# Antibody recognition of a UPF0231 family protein from Neptunomonas concharum

Target, the UPF0231 family protein: MGVEYEFTFDQYEQPLARFDMGSEAFSPWFTDECNTPLKAKQLLEVITQLEQKQRQAFTLIGTEYKLSINQQGAEVSALNLEDEFSDELPEGTNPYDAELQAGCGLEDFKEALTSWLAFLTNH

Starting antibody Fv, numbered sequentially along each chain: VH: QVQLVQSGAEVKKPGSSVKVSCKASGGTDNSGILSWVRQAPGQGLEWMGGIIPTRGKANYAQKFQGRVTITADESTSTAYMELSSLRSEDTAVYYCARPRDWLSSLGLGVWGKGTTVTVSS VL: QSVLTQPPSVSAAPGQKVTISCSGSSSNTDDVFISWYQQLPGTAPKLLIYDNSMRASGIPDRFSGSKSGTSATLGITGLQTGDEADYYCGTRDVRLGGIDVFGGGTKLTVL

In silico complex, binder last:
């Protein structure tokens, strides 16, 4: 089964994306970073360029997350700025925690993004 | 069309500090990392550090660790770079730069005009 | 920190094509995305190319970028005297939370 998700509204009636277990890092990325119809449309154009092999990869640095896309798939990961010096991670952190990283195939990502755009546009 | 407006030229004595401001105007997208880049006379571009303004976290080039402080005030859309313990080799033009929009986040598409800092006795 | 190496200078006649190389240190090429900047005398740098090959808004198509392995190339066709400038490659290393790195610069002379 592909990536499973639900689009709804938070307690302030703002759009909210919720992704299932194993894909949870997409929830805040869609909700807080890809949060307007224009952004979603622009990114769908990038996906078209990837599908047509007009580019091989694309990376987007947001406020909280990095998105990496190529012809194989999409990956979102938390921006883990090292606090003072690069040699140490805070105790208890793991760069592969489900809340820190999620990935899916390009077709699944395109479908989710298309559905998100429709939700943002029709509410 | 985001524009970056920097504070004016400064003449400083060795051992003092300088604080340069960089105000963003004309845009609605404040995503991405704002960088400070300097250029000594006749030299290349040198990255000093950067900040994600909405998170307030800064990264610094190793060369400047301990001497540079980068901050941001989101309420005024202004970032600051403070360089302490100035030396004559800190004489340079100091630029702020950021991505134009969120899709071009890997490139510095908007640059301030630069702030000339001259360090002389 | 990453190091980007550029030739110190290149030259070509008006109307010709020139390429400027940018070589990185040995690193994972999947995470290295090169940008190119033009700096005309007395001005701030201007973004030409980002994400290896994407032209910035308003940049004519005679400027192009490509990347193969650890090497990136800026191409300029139909050279004009106004292209005489310093050119810098740069990259944003996102593995370290967004550190920017610049090459040493290449002076283009149009003769």
């Amino acid at each position: 089964m592909g990536v499973e998700y639900e689009f709804t509204f938070d307690q302030y009636e703002q759009p909210l994306a919720r992704f299932d277990m194993g894909s949870e890092a997409f929830s805040p990325w869609f909700t807080d970073e890809c949060n307007t119809p224009l952004k979603a449309k622009q990114l769908l154009e990038v996906i078209t360029q990837l599908e047509q092999k007009q580019r091989q990869a694309f990376t987007l640095i947001g406020t909280e997350y990095k998105l990496s896309i190529n012809q194989q798939g999409a990956e979102v990961s938390a921006l883990n700025l090292e606090d003072e010096f690069s040699d140490e991670l805070p105790e208890g952190t793991n760069p592969y925690d489900a809340e820190l990283q999620a990935g899916c195939g390009l077709e699944d990502f395109k479908e989710a993004l298309t559905s998100w755009l429709a939700f943002l546009t029709n509410h | 069309q985001v524009q970056l407006v920097q504070s004016g030229a400064e003449v400083k004595k060795p051992g003092s500090s300088v604080k340069v401001s960089c105000k963003a105007s004309g845009g609605t997208d404040n995503s991405g990392i704002l960088s400070w880049v300097r250029q000594a006379p006749g030299q290349g571009l040198e990255w000093m550090g950067g900040i994600i303004p909405t998170r307030g976290k800064a990264n610094y080039a190793q060369k400047f660790q301990g001497r540079v402080t980068i901050t941001a005030d989101e309420s005024t859309s202004t970032a600051y770079m403070e360089l302490s313990s100035l030396r004559s080799e800190d004489t340079a033009v100091y630029y702020c730069a950021r991505p134009r929009d969120w899709l071009s986040s890997l490139g510095l598409g908007v640059w301030g005009k630069g702030t000339t800092v001259t360090v002389s006795s | 920190q990453s190091v980007l190496t550029q030739p110190p200078s290149v030259s070509a006649a008006p109307g010709q094509k020139v390429t400027i190389s940018c070589s990185g240190s040995s690193s994972n090429t999947d995470d290295v995305f090169i940008s190119w900047y033009q700096q005309l005398p007395g001005t701030a740098p201007k973004l030409l190319i980002y994400d290896n090959s994407m032209r910035a808004s308003g940049i004519p198509d005679r400027f192009s970028g490509s990347k193969s392995g650890t090497s990136a190339t800026l191409g300029i066709t139909g050279l004009q005297t106004g292209d005489e400038a310093d050119y810098y490659c740069g990259t944003r290393d996102v593995r370290l939370g967004g550190i920017d790195v610049f090459g040493g610069g290449t002076k283009l002379t149009v003769l």

All structures and changes in binding were computed predictions, not laboratory measurements.

## 1. VH Ser105 and VL Asp51

With isoleucine in place of VH Ser105 and glutamate in place of VL Asp51, computed binding went down sharply. Ser105, in CDR-H3, had rested against target Ile61 and hydrogen-bonded to its backbone, while Asp51, in CDR-L2, only grazed the target. An isoleucine side chain cannot make that bond, but the mutant had no reliable pose to confirm this explanation.

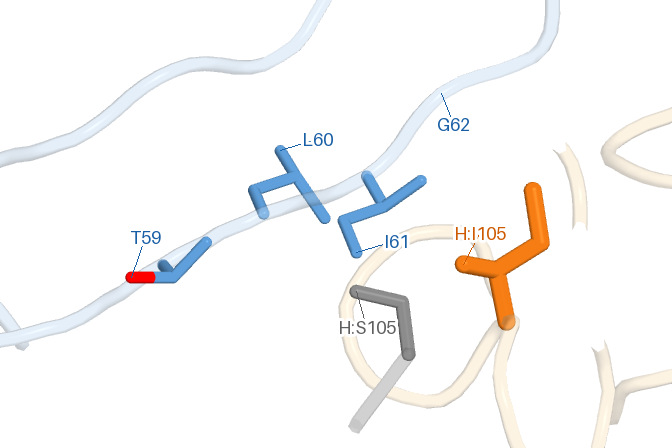
Isoleucine (orange) in place of VH Ser105 (gray), with target Thr59, Leu60 and Ile61 (blue). These views use one predicted model apiece and draw its polar contacts as dashes; the text follows the consensus of the predictions, so the two can differ.

## 2. VH Lys57 and VH Ser105

Serine in place of VH Lys57 and alanine in place of VH Ser105 were together predicted to be deleterious. Lys57, in CDR-H2, had no consistent target contact. Alanine is too small to suggest crowding, so the missing hydroxyl was a plausible cause, although the mutant's placement was uncertain.

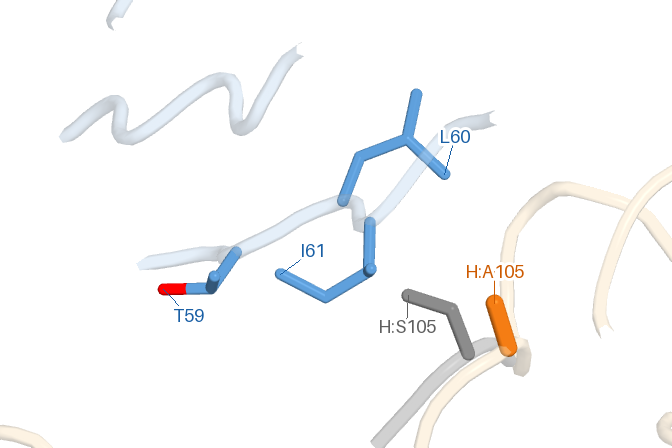
Alanine in place of VH Ser105, with target Thr59, Leu60 and Ile61.

## 3. VH Ser105 and VL Met54

Computed binding went down with leucine in place of VH Ser105 and glutamine in place of VL Met54. Met54, in CDR-L2, had lain against target Arg55. Leucine again removed the serine hydroxyl, but no dependable complex emerged, and either mutation could have contributed.

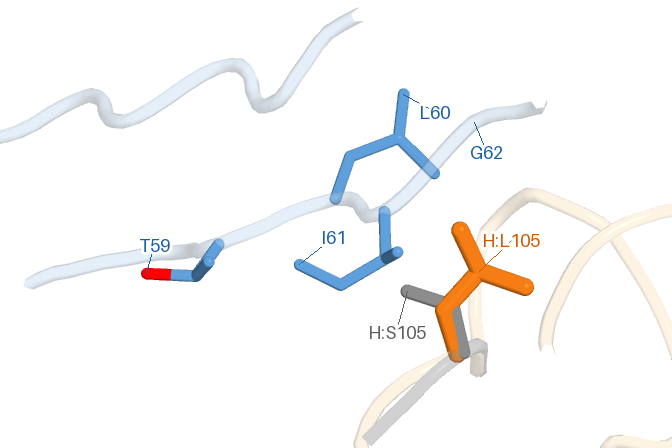
Leucine in place of VH Ser105, superimposed on the baseline pose, with target Thr59 to Gly62.

## 4. VH Ser105 and VL Asp51

Tryptophan in place of both VH Ser105 and VL Asp51 was predicted to be strongly deleterious. Both original side chains were small, polar and close to the target strand from Phe58 to Ile61. Two indole rings may have overcrowded this region, although the mutant could not be positioned with confidence.

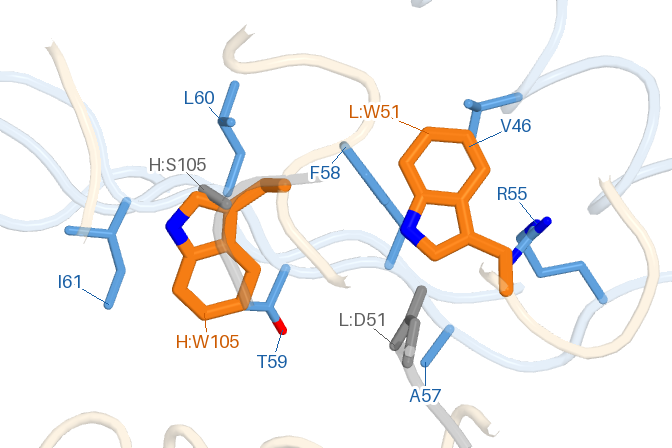
Tryptophan in place of VH Ser105 and VL Asp51, with target Arg55 and Ala57 to Ile61.

## 5. VH Lys57 and VL Phe33

Glycine in place of VH Lys57, with tyrosine in place of VL Phe33, was predicted to be neutral, and the baseline was kept. Neither residue at VH 57 consistently reached the target. In CDR-L1, tyrosine met target Thr59 as phenylalanine had, suggesting that the added hydroxyl was tolerated in this setting.

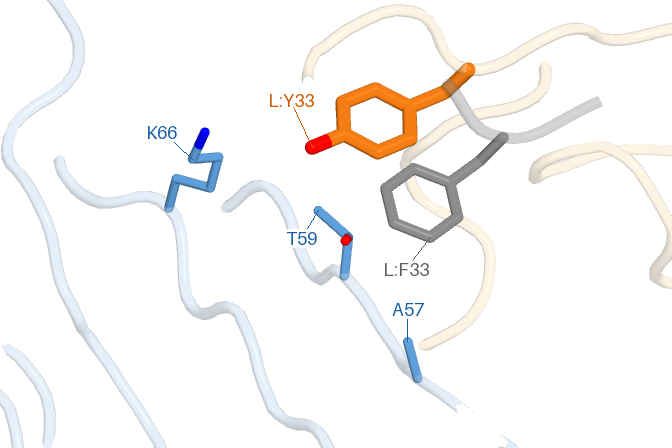
Tyrosine in place of VL Phe33, with target Ala57, Thr59 and Lys66.

## 6. VL Phe33 and VL Gly97

Leucine in place of VL Phe33 and arginine in place of VL Gly97 left computed binding essentially unchanged, and neither was retained. Leucine only skimmed target Ala57, Phe58 and Thr59. In CDR-L3, glycine had brushed target Leu81, and arginine found no lasting partner. The contacts did not explain why looser packing carried no evident cost.

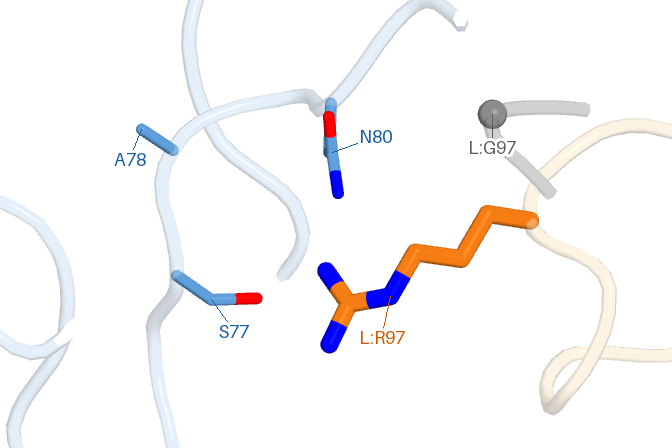
Arginine in place of VL Gly97, with the baseline superimposed on the mutant pose beside target Ser77, Ala78 and Asn80.

## 7. VH Trp102 and VL Asp51

Methionine in place of VH Trp102 and leucine in place of VL Asp51 sent computed binding steeply down. In CDR-H3, Trp102 had spanned target Trp29, Cys34, Lys39 and Leu60. A slender methionine probably could not cover this largely nonpolar patch, but the mutant's pose was unreliable and losing the aspartate may also have mattered.

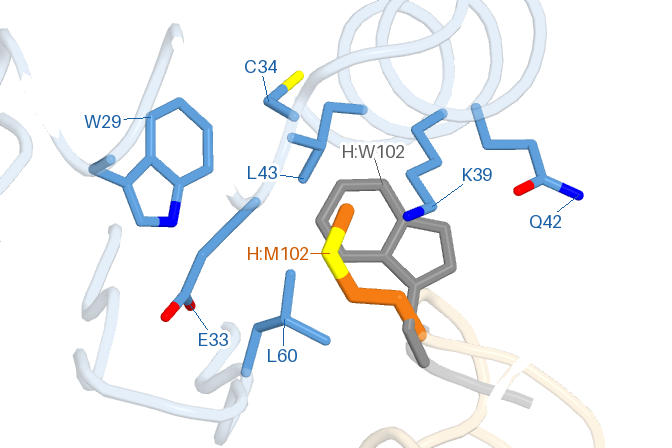
Methionine in place of VH Trp102, with target Trp29, Cys34, Lys39 and Leu60.

## 8. VL Val94 and VL Arg95

With threonine in place of VL Val94 and asparagine in place of VL Arg95, computed binding went up sharply, and this CDR-L3 mutant became the baseline. Threonine kept valine's packing against target Ile61 and Lys66, reached Thr59, and hydrogen-bonded to Lys66. Asparagine also bonded to that lysine, whereas arginine had made no regular contact.

Neutral hydrogen-bond acceptors plausibly suited the lysine's positive charge better than a hydrocarbon and another cation did. Elsewhere, VH Ile33 gained contact with target Ile61, and VL Phe33 with target Phe58, so the benefit may have been distributed.

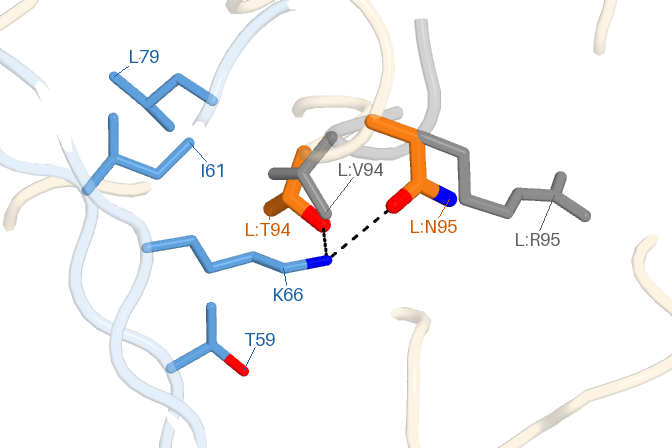
Threonine and asparagine in place of VL Val94 and Arg95, with target Thr59, Ile61 and Lys66.

## 9. VH Ser31 and VH Arg55

The mutant with aspartate in place of VH Ser31 and lysine in place of VH Arg55 was predicted to be deleterious. In CDR-H1, aspartate turned a marginal contact into packing against target Thr63 and a salt bridge to Lys39. In CDR-H2, lysine kept the salt bridge to target Glu64 but lost arginine's hydrogen bond to the Thr63 backbone. VH Ile33 also left target Ile61. The new ion pair apparently did not offset the costs.

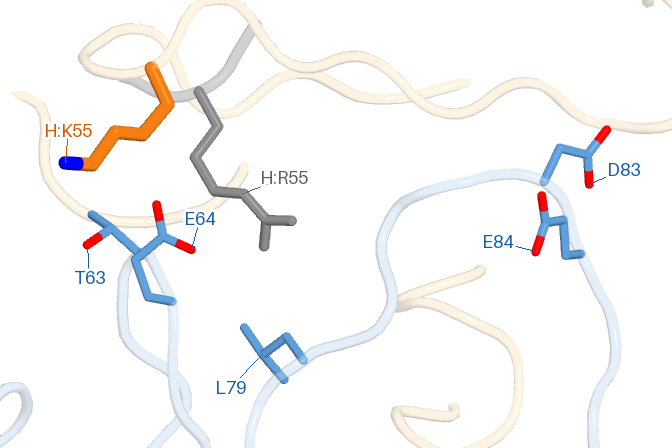
Lysine in place of VH Arg55, with target Thr63, Glu64 and Asp83.

## 10. VH Ser105 and VL Thr94

Leucine in place of VH Ser105 and serine in place of VL Thr94 brought computed binding far down. Both original residues had touched target Ile61. Losing the backbone hydrogen bond and threonine's methyl group may have loosened both chains' hold there, though no trustworthy pose was obtained.

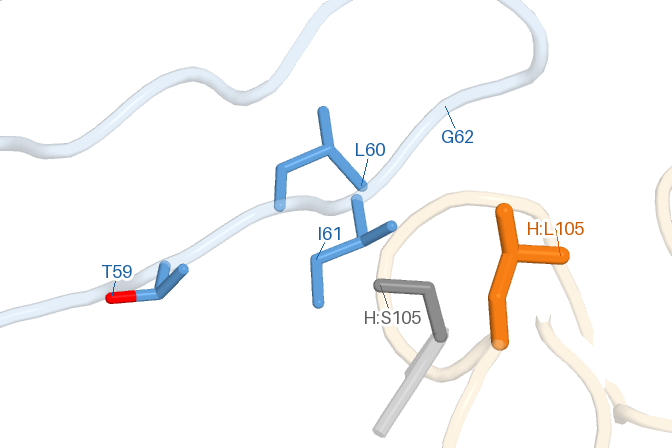
Leucine in place of VH Ser105, with target Thr59 to Gly62.

## 11. VH Thr54 and VL Asp30

Histidine in place of VH Thr54, with asparagine in place of VL Asp30, was predicted to be deleterious. Histidine pressed more fully against target Thr63, but neighbouring VH Arg55 lost its bond to that residue's backbone, perhaps displaced by the ring. In CDR-L1, asparagine gave up a faint contact with target Ala57.

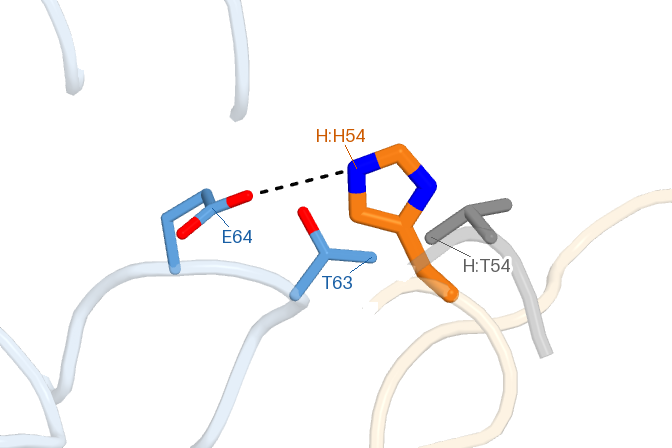
Histidine in place of VH Thr54, with target Thr63 and Glu64.

## 12. VH Arg55 and VH Trp102

Computed binding went down with histidine in place of VH Arg55 and tyrosine in place of VH Trp102. Histidine exchanged the salt bridge to target Glu64 for a hydrogen bond and lost the bond to Thr63. Tyrosine still met target Lys39, Leu43 and Leu60, but not Trp29 or Cys34. Reduced charge, a smaller ring or both could have been responsible.

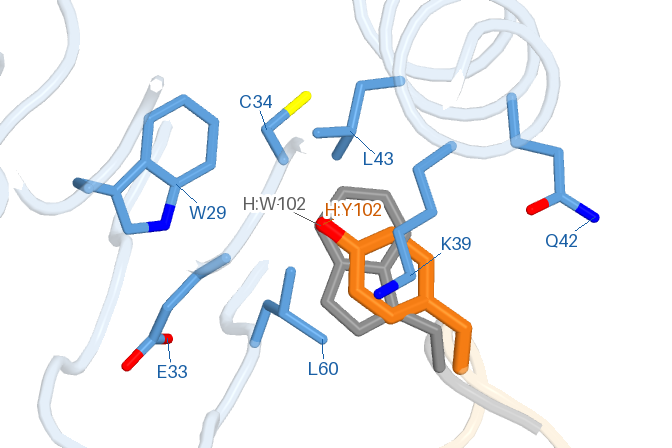
Tyrosine in place of VH Trp102, with target Trp29, Cys34, Lys39, Leu43 and Leu60.

## 13. VL Phe33 and VL Asn95

Tyrosine in place of VL Phe33, with threonine in place of VL Asn95, was predicted to be highly deleterious. Tyrosine hydrogen-bonded to target Thr59 but left Ala57 and Phe58, while threonine lost the bond to target Lys66. Other losses included the baseline's salt bridge between VL Asp51 and target Arg55. Tyrosine had been tolerated in mutant 5, which pointed toward the loss of Asn95, although the baselines differed.

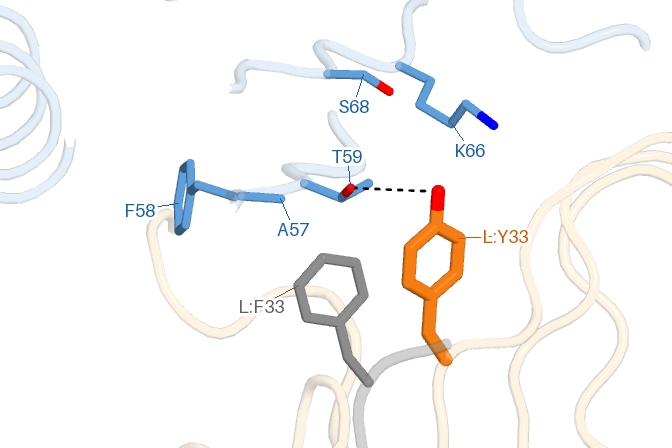
Tyrosine in place of VL Phe33, with target Ala57, Phe58, Thr59 and Lys66.

## 14. VH Leu103 and VL Asp51

With valine in place of VH Leu103 and methionine in place of VL Asp51, computed binding went down markedly. Valine preserved the CDR-H3 contacts with target Gln42 and Phe58. Methionine settled against target Phe58 and Thr59, but the salt bridge to target Arg55 disappeared, and VL Phe33 and Thr94 each lost packing. Methionine thus seemed the likelier cause.

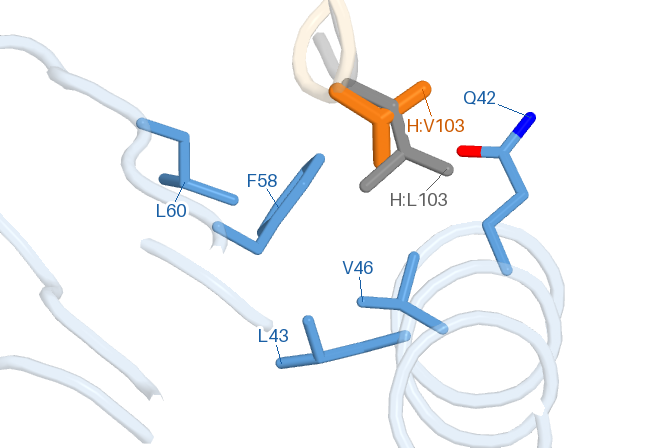
Valine in place of VH Leu103, with target Gln42, Leu43, Val46 and Phe58.

## 15. VH Arg55 and VH Leu103

Lysine in place of VH Arg55, with valine in place of VH Leu103, was predicted to be beneficial, and both entered the baseline. Lysine kept the salt bridge to target Glu64 and traded the Thr63 backbone bond for packing. Valine, though smaller than leucine, added target Leu43 and Val46 to Gln42 and Phe58, suggesting a closer fit against the helix. VH Ile33 and Ser105 meanwhile lost packing against target Ile61, as did VL Thr94 against target Lys66.

Neither mutation could be credited alone. Their success together suggested that mutants 9 and 14 had suffered from the accompanying mutations, or that these two depended on each other.

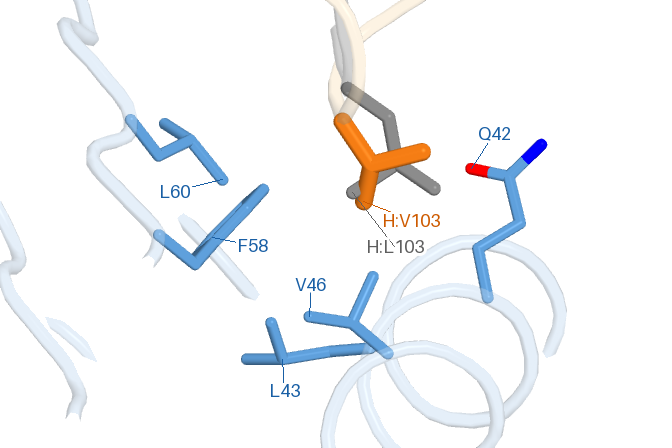
Valine in place of VH Leu103, with target Gln42, Leu43, Val46 and Phe58.

## 16. VH Leu106 and VL Phe33

Threonine in place of VH Leu106 and glycine in place of VL Phe33 drove computed binding sharply down. In CDR-H3, threonine kept target Thr59 but lost Ile61, while glycine abandoned target Ala57, Phe58 and Thr59. VL Thr94 also withdrew from this strand. Although VH Ser105 regained packing there, too much nonpolar cover had probably been removed.

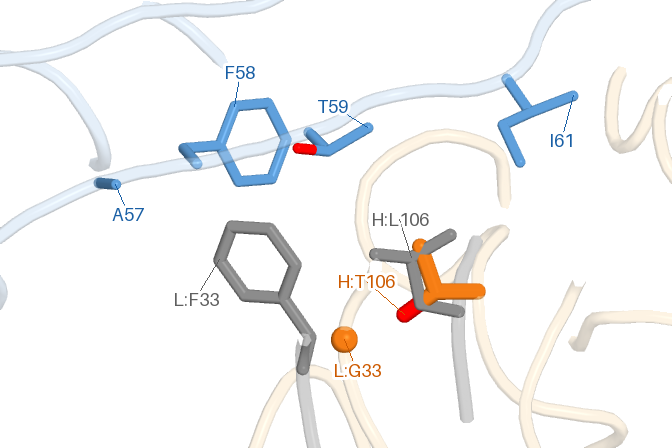
Threonine in place of VH Leu106 and glycine in place of VL Phe33, with target Ala57, Phe58, Thr59 and Ile61.

## What the predictions favored

Mutant 15 was the best design, with computed binding far above the start. It carried VH Lys55 and Val103 together with VL Thr94 and Asn95.

Final sequence: VH: QVQLVQSGAEVKKPGSSVKVSCKASGGTDNSGILSWVRQAPGQGLEWMGGIIPTKGKANYAQKFQGRVTITADESTSTAYMELSSLRSEDTAVYYCARPRDWVSSLGLGVWGKGTTVTVSS VL: QSVLTQPPSVSAAPGQKVTISCSGSSSNTDDVFISWYQQLPGTAPKLLIYDNSMRASGIPDRFSGSKSGTSATLGITGLQTGDEADYYCGTRDTNLGGIDVFGGGTKLTVL

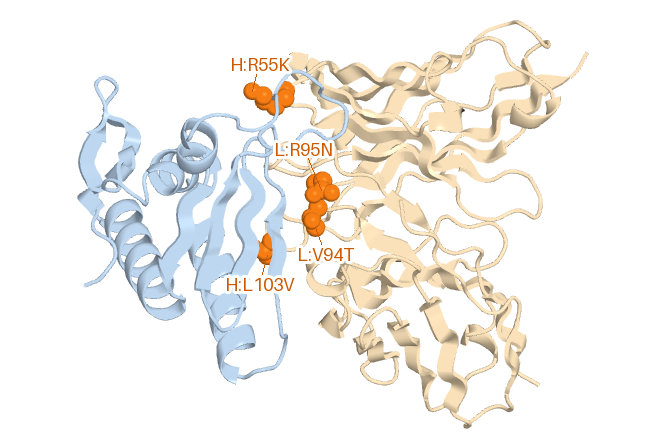
The final complex, with the target pale blue, the binder pale orange and the mutated side chains as orange spheres.

The predictions favored a CDR-H3 with a broad aromatic ring at VH 102, against target Trp29 and Leu60, and a compact aliphatic residue at VH 103, between helix and strand. Along that strand they favored nonpolar cover from VH Leu106 and VL Phe33, with VH Ser105 bonded to the target Ile61 backbone.

Charges were complementary: a cation at VH 55 faced target Glu64, and VL Asp51 faced target Arg55. Small, neutral polar residues were favored at VL 94 and 95, although their bonds to target Lys66 were not among the final contacts.

Because mutations came in pairs, these preferences remained inferences. The predictions argued most consistently against replacing VH Ser105, VH Trp102 or VL Asp51, and also against shrinking VH Leu106 and VL Phe33 together.